Nanobody variants against bacteriophage lambda head decoration protein D

The starting design is a nanobody that sits against bacteriophage lambda head decoration protein D using both its CDRs and its framework. All structures and binding outcomes here are computed predictions, with nothing measured at the bench.

Target sequence: MDLTLTKESYGGSKLSWLGSRHGVDNARTVTIDRSKLATATVTAGIIPAGTPLAKAGTKVAPYTAAEGEVFVGFLLTDQAVKGGGGDIVAPLIDHGRVIVAKLPVAFTAPTNATSFVFV

Starting nanobody: EVQLVESGGGVVQPGGSLRLSCAASGFSISGKVLYWYRQAAGIERELIASIDKDLNGVYVDSVKGRFTISRDNSENTMYLQMNSLRAEDTGLYYCATFYSTEEEITVVWGQGTLVTVSS

Numbering is sequential along each chain, not an antibody scheme. In CDR1, K32 forms a salt bridge with target D25, and Y35 rests on target P91. CDR2 meets target T29 through S50 and V58, while framework L47 and V60 cover target V89. In CDR3, F98 lies against target V24, L76, T77 and P91, and I105 against target L15, R21 and V24. Each mutant is compared with the working design, meaning the best so far.

1. Carrying S28T, the nanobody is predicted to bind about as well as the start. The replacement adds a methyl group in CDR1, but neither serine nor threonine keeps steady contact with the target, so there is probably little to gain. S28 stays.

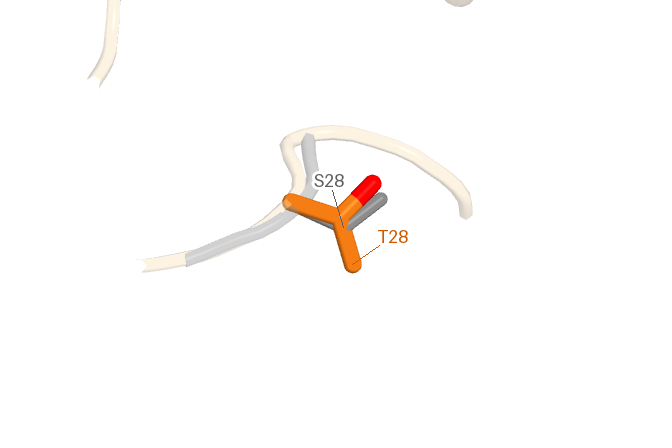
Close-up of S28T with the old binder laid onto the new pose, old side chain gray and new orange; target residues, blue in close-ups, are too distant to be drawn. Here and below, any dashes link polar atoms that lie close in one sampled model; the description keeps to bonds found in a majority of the models.

2. V58L/T101V seems to hurt predicted binding. The longer leucine in CDR2 still meets target T29, while CDR3 position 101 loses a faint contact with target R21. The pose shifts: binder Y37 gains hydrogen bonds to target T77 and Q79, but binder V33 loses its backbone hydrogen bond to target D25. Neither replacement can be blamed alone, and both are dropped.

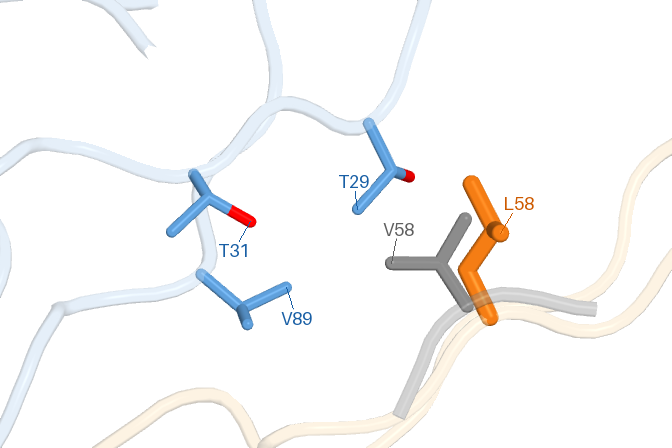
Close-up of V58L with target T29, T31 and V89.

3. G31A is expected to leave the nanobody just as able to bind. Glycine and alanine both only graze target D25 from CDR1, so the added methyl apparently finds nothing to bury against. G31 stays.

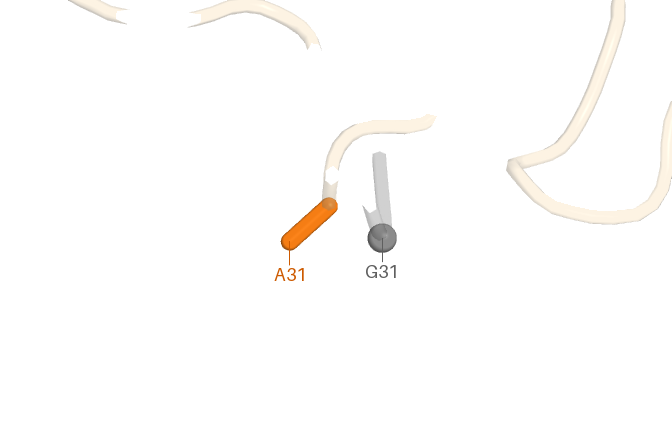
Close-up of G31A, with no target residue near enough to draw.

4. K32T/F98W strongly disfavors binding in the prediction. Threonine cannot supply the charge that pairs with target D25, and tryptophan may be too bulky for the spot F98 fills by target V24 and L76. The mutant has no reliable placement on the target, so either explanation is an inference. Both replacements are discarded.

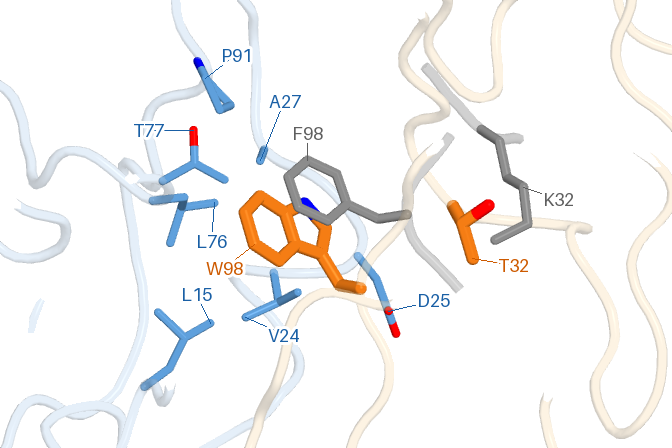
Close-up of K32T/F98W with target V24, D25, L76, T77 and P91 among the residues drawn.

5. The predicted affinity of Y35D/Y99H comes out far behind the working design. Binder Y35 normally rests on target P91, whereas Y99 in CDR3 has no steady partner, and the mutant cannot be placed with confidence. Trading a ring for a short acid at 35 is the likelier cause, though this pair does not isolate it. Both tyrosines stay.

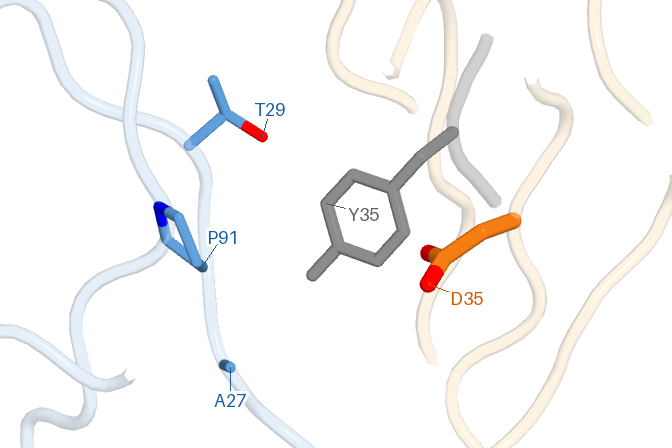
Close-up of Y35D with target A27, T29 and P91.

6. With Y35N alone, the nanobody is predicted to be a much weaker binder, again without a trustworthy bound position. Aromatic rings stack well against proline, and a small amide probably cannot cover target P91 in the same way. Losing this tyrosine is costly even without adding a charge, so it stays.

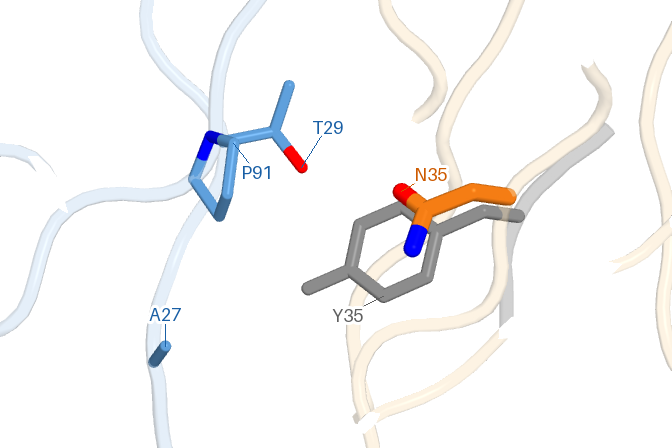
Close-up of Y35N with target A27, T29 and P91.

7. E102T seems to help predicted binding. The CDR3 glutamate only brushes target R21, and threonine has no steady contact, so local chemistry does not explain the gain. The pose shifts, giving binder Y37 hydrogen bonds to target T77 and Q79 and releasing binder V33 from target D25 and N26. Binder D61 moves away from like-charged target D87, while binder R38 approaches like-charged target K82. Much of this also happens in mutant 2, so these changes are no guarantee of improvement. E102T enters the working design.

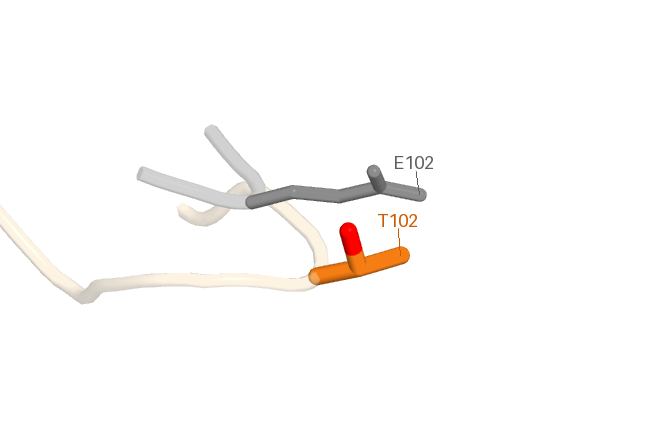
Close-up of E102T, with no target residue near enough to draw.

8. Y35N, now on the E102T background, is expected to leave the nanobody far less able to bind. The tyrosine still lies on target P91 in the shifted pose, and without it no dependable complex emerges. The need for this residue appears to survive the shift, and Y35 is retained.

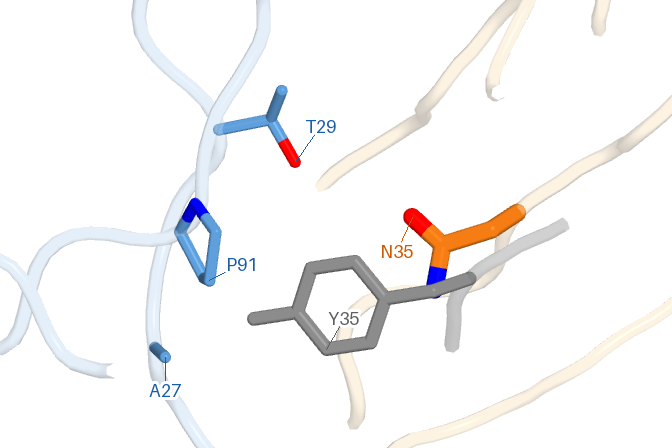
Close-up of Y35N with target A27, T29 and P91.

9. I105L in CDR3 disfavors modelled binding. In the working design, I105 makes a backbone hydrogen bond with target L15 and nestles among target L15, L18, S20, R21 and V24. Leucine keeps most of those neighbors but loses S20 and the backbone bond, and as the pose moves, binder Y37 loses its bond to target Q79. The two side chains are the same size, which suggests that the position of the branch matters. I105 stays.

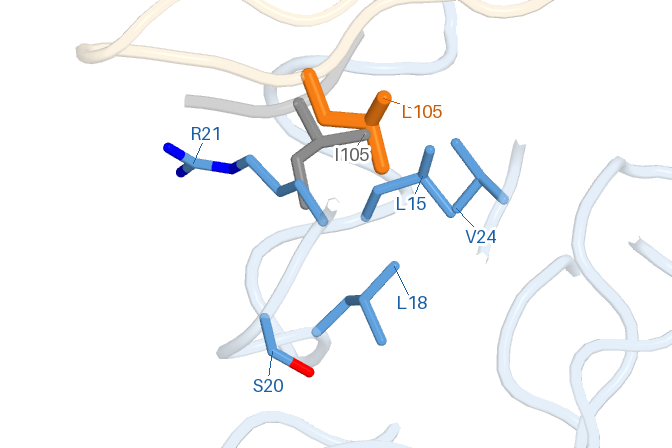
Close-up of I105L with target L15, L18, S20, R21 and V24.

10. The computed affinity of F98L/T106I falls behind the working design. Binder F98 at this stage touches target L15, V24, L76 and T77, while leucine reaches only V24 and L76. Binder position 106 goes from skimming target S13 and K14 to resting against target Y10 and K14. The loss of the ring plausibly outweighs any gain there, but the effects are not separated. Neither replacement is kept.

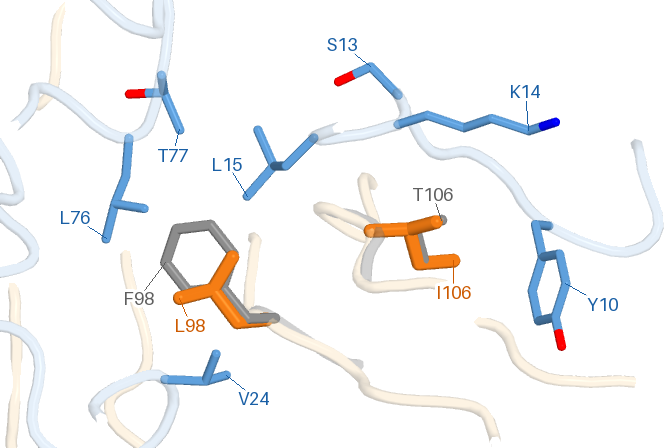
Close-up of F98L/T106I with target Y10, S13, K14, L15, V24, L76 and T77.

11. Carrying T106W, the nanobody is predicted to be a stronger binder than the working design. Where threonine hardly reaches target S13 and K14, tryptophan spreads across target K7, G12, S13 and K14. A broad, flat ring probably suits the exposed backbone and lysine stems of this loop. Nearby, binder V107 gains contact with target L15 and T77, and binder W109 with target G12, although binder I105 loses target V24. T106W is carried forward alongside E102T.

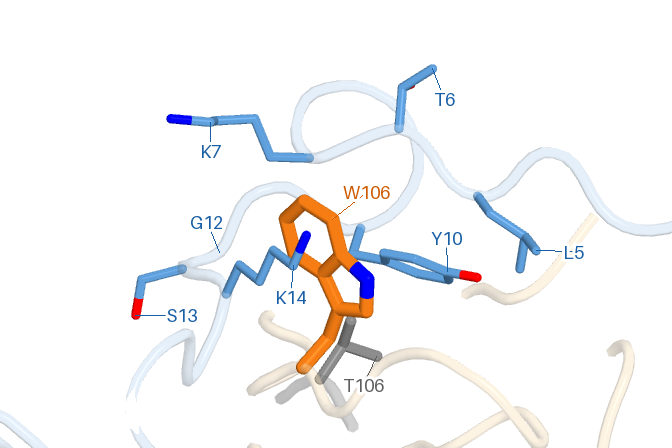
Close-up of T106W with target K7, G12, S13 and K14 among the residues drawn.

12. G31K seems binding-neutral in the prediction. A lysine in CDR1 could in principle pair with target D25, but like glycine it makes only glancing contact, and no salt bridge forms. The working design is unchanged.

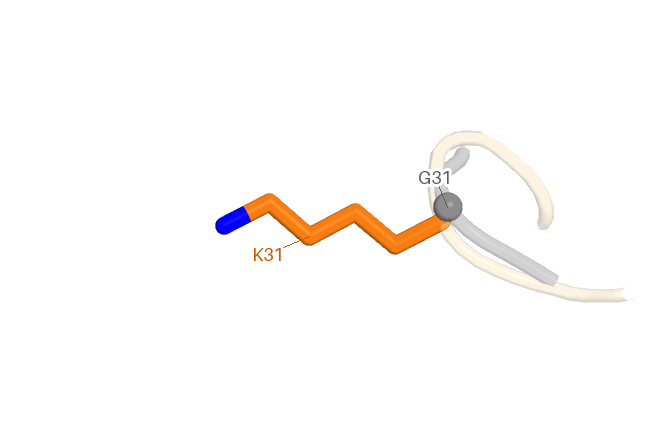
Close-up of G31K, with no target residue near enough to draw.

13. T102E/I105V is expected to leave the nanobody better able to bind. Binder position 102 returns to glutamate and remains at the fringe of target R21. Valine keeps the backbone hydrogen bond with target L15 and the contacts with target L15, L18 and R21, exchanging S20 for V24. Binder W109 loses target G12. Like isoleucine and unlike leucine, valine branches at the beta carbon, which may favor the extended backbone that pairs with the target. That makes I105V a plausible contributor, but it is not tested alone. Both replacements are kept.

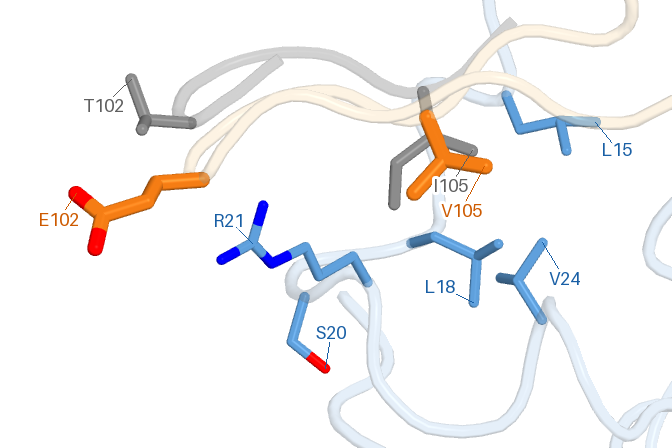
Close-up of T102E/I105V with target L15, L18, S20, R21 and V24.

14. V107I in CDR3 has a neutral influence on predicted binding. Both residues touch target S13 and share a backbone hydrogen bond with it. Isoleucine also reaches target L15 and T77, but binder V105 loses its packing against L15, so the changes may cancel. V107 stays.

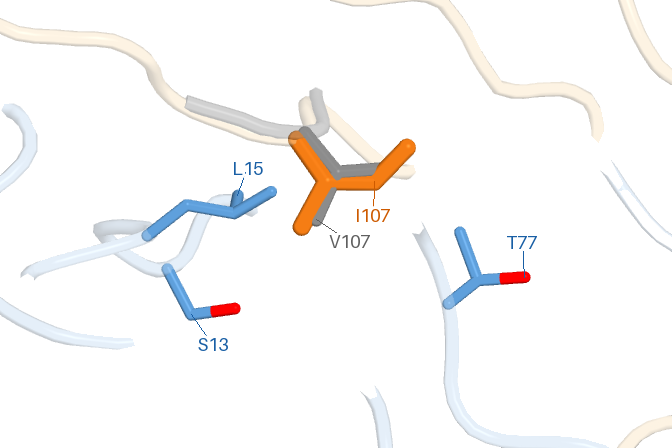
Close-up of V107I with target S13, L15 and T77.

15. The predicted affinity of S100Q comes out behind the working design. This CDR3 serine sits against target R21, and glutamine keeps that contact while adding a hydrogen bond to target D25. The contacts do not explain the loss, though ordering and desolvating a longer polar side chain can cost more than a hydrogen bond returns. S100 stays.

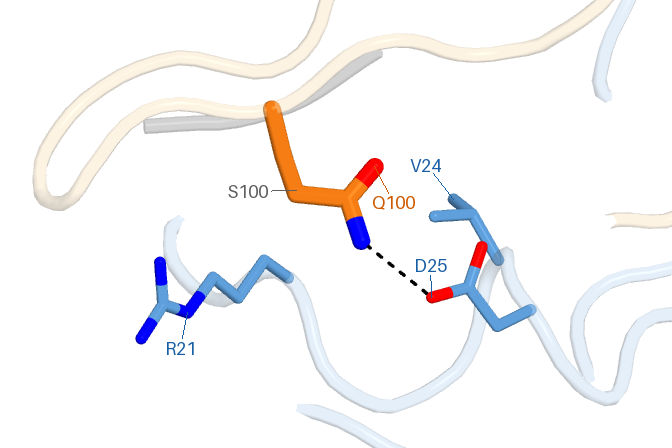
Close-up of S100Q with target R21, V24 and D25.

16. With V107N, the nanobody is predicted to bind about as well as the working design. Asparagine gives up the packing against target S13 but keeps the backbone hydrogen bond, while binder W109 picks up target G12 and S13. Together with V107I, this suggests that the backbone matters more than the side chain here. The replacement is not adopted.

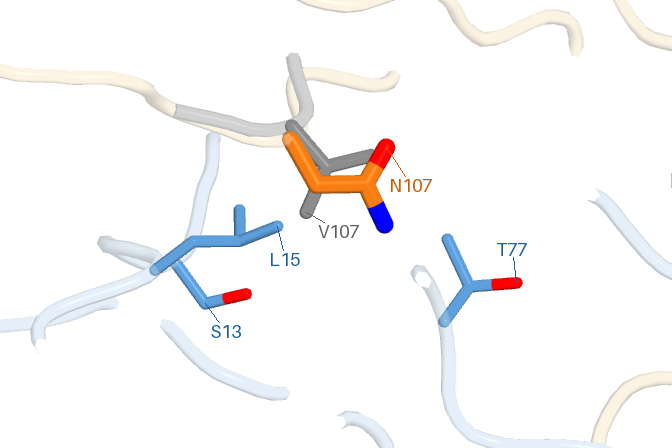
Close-up of V107N with target S13, L15 and T77.

The best design overall is mutant 13, which differs from the start only by I105V/T106W, since position 102 is back to glutamate. It is predicted to bind far better than the start, and its modelled interface is a confident one.

Final sequence: EVQLVESGGGVVQPGGSLRLSCAASGFSISGKVLYWYRQAAGIERELIASIDKDLNGVYVDSVKGRFTISRDNSENTMYLQMNSLRAEDTGLYYCATFYSTEEEVWVVWGQGTLVTVSS

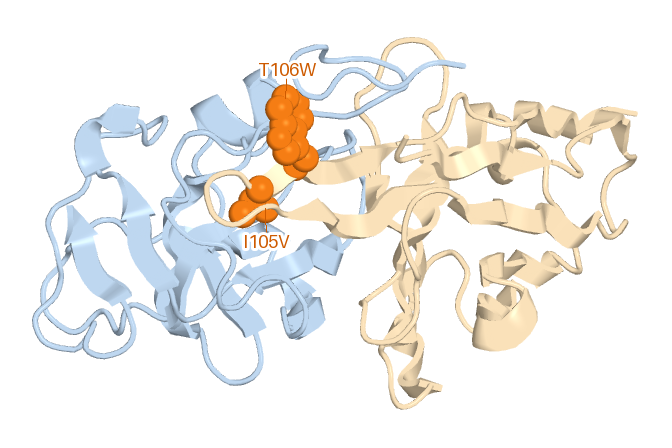
The whole final complex, with the target pale blue, the binder pale orange and the side chains that differ from the start as orange spheres.

Against this target, the predictions favor a CDR3 that runs alongside target S13 to L15, held by backbone hydrogen bonds from binder positions 105 and 107. They favor a beta-branched hydrophobic residue at 105, valine in the best design, and a broad tryptophan ring at 106. They also favor keeping binder Y35 on target P91, binder F98 against the patch around target V24 and L76, and a small serine at binder position 100. Around this core, the best model pairs binder K32, E46 and E104 with target D25, K82 and K14 respectively, though none of these salt bridges is tested alone.

Binder positions 28, 31 and 107 tolerate the replacements tried without benefiting from them. The predictions argue against small polar residues at 35, leucine at 105 and glutamine at 100. Resizing F98 also looks unwise, although that evidence comes only from double replacements.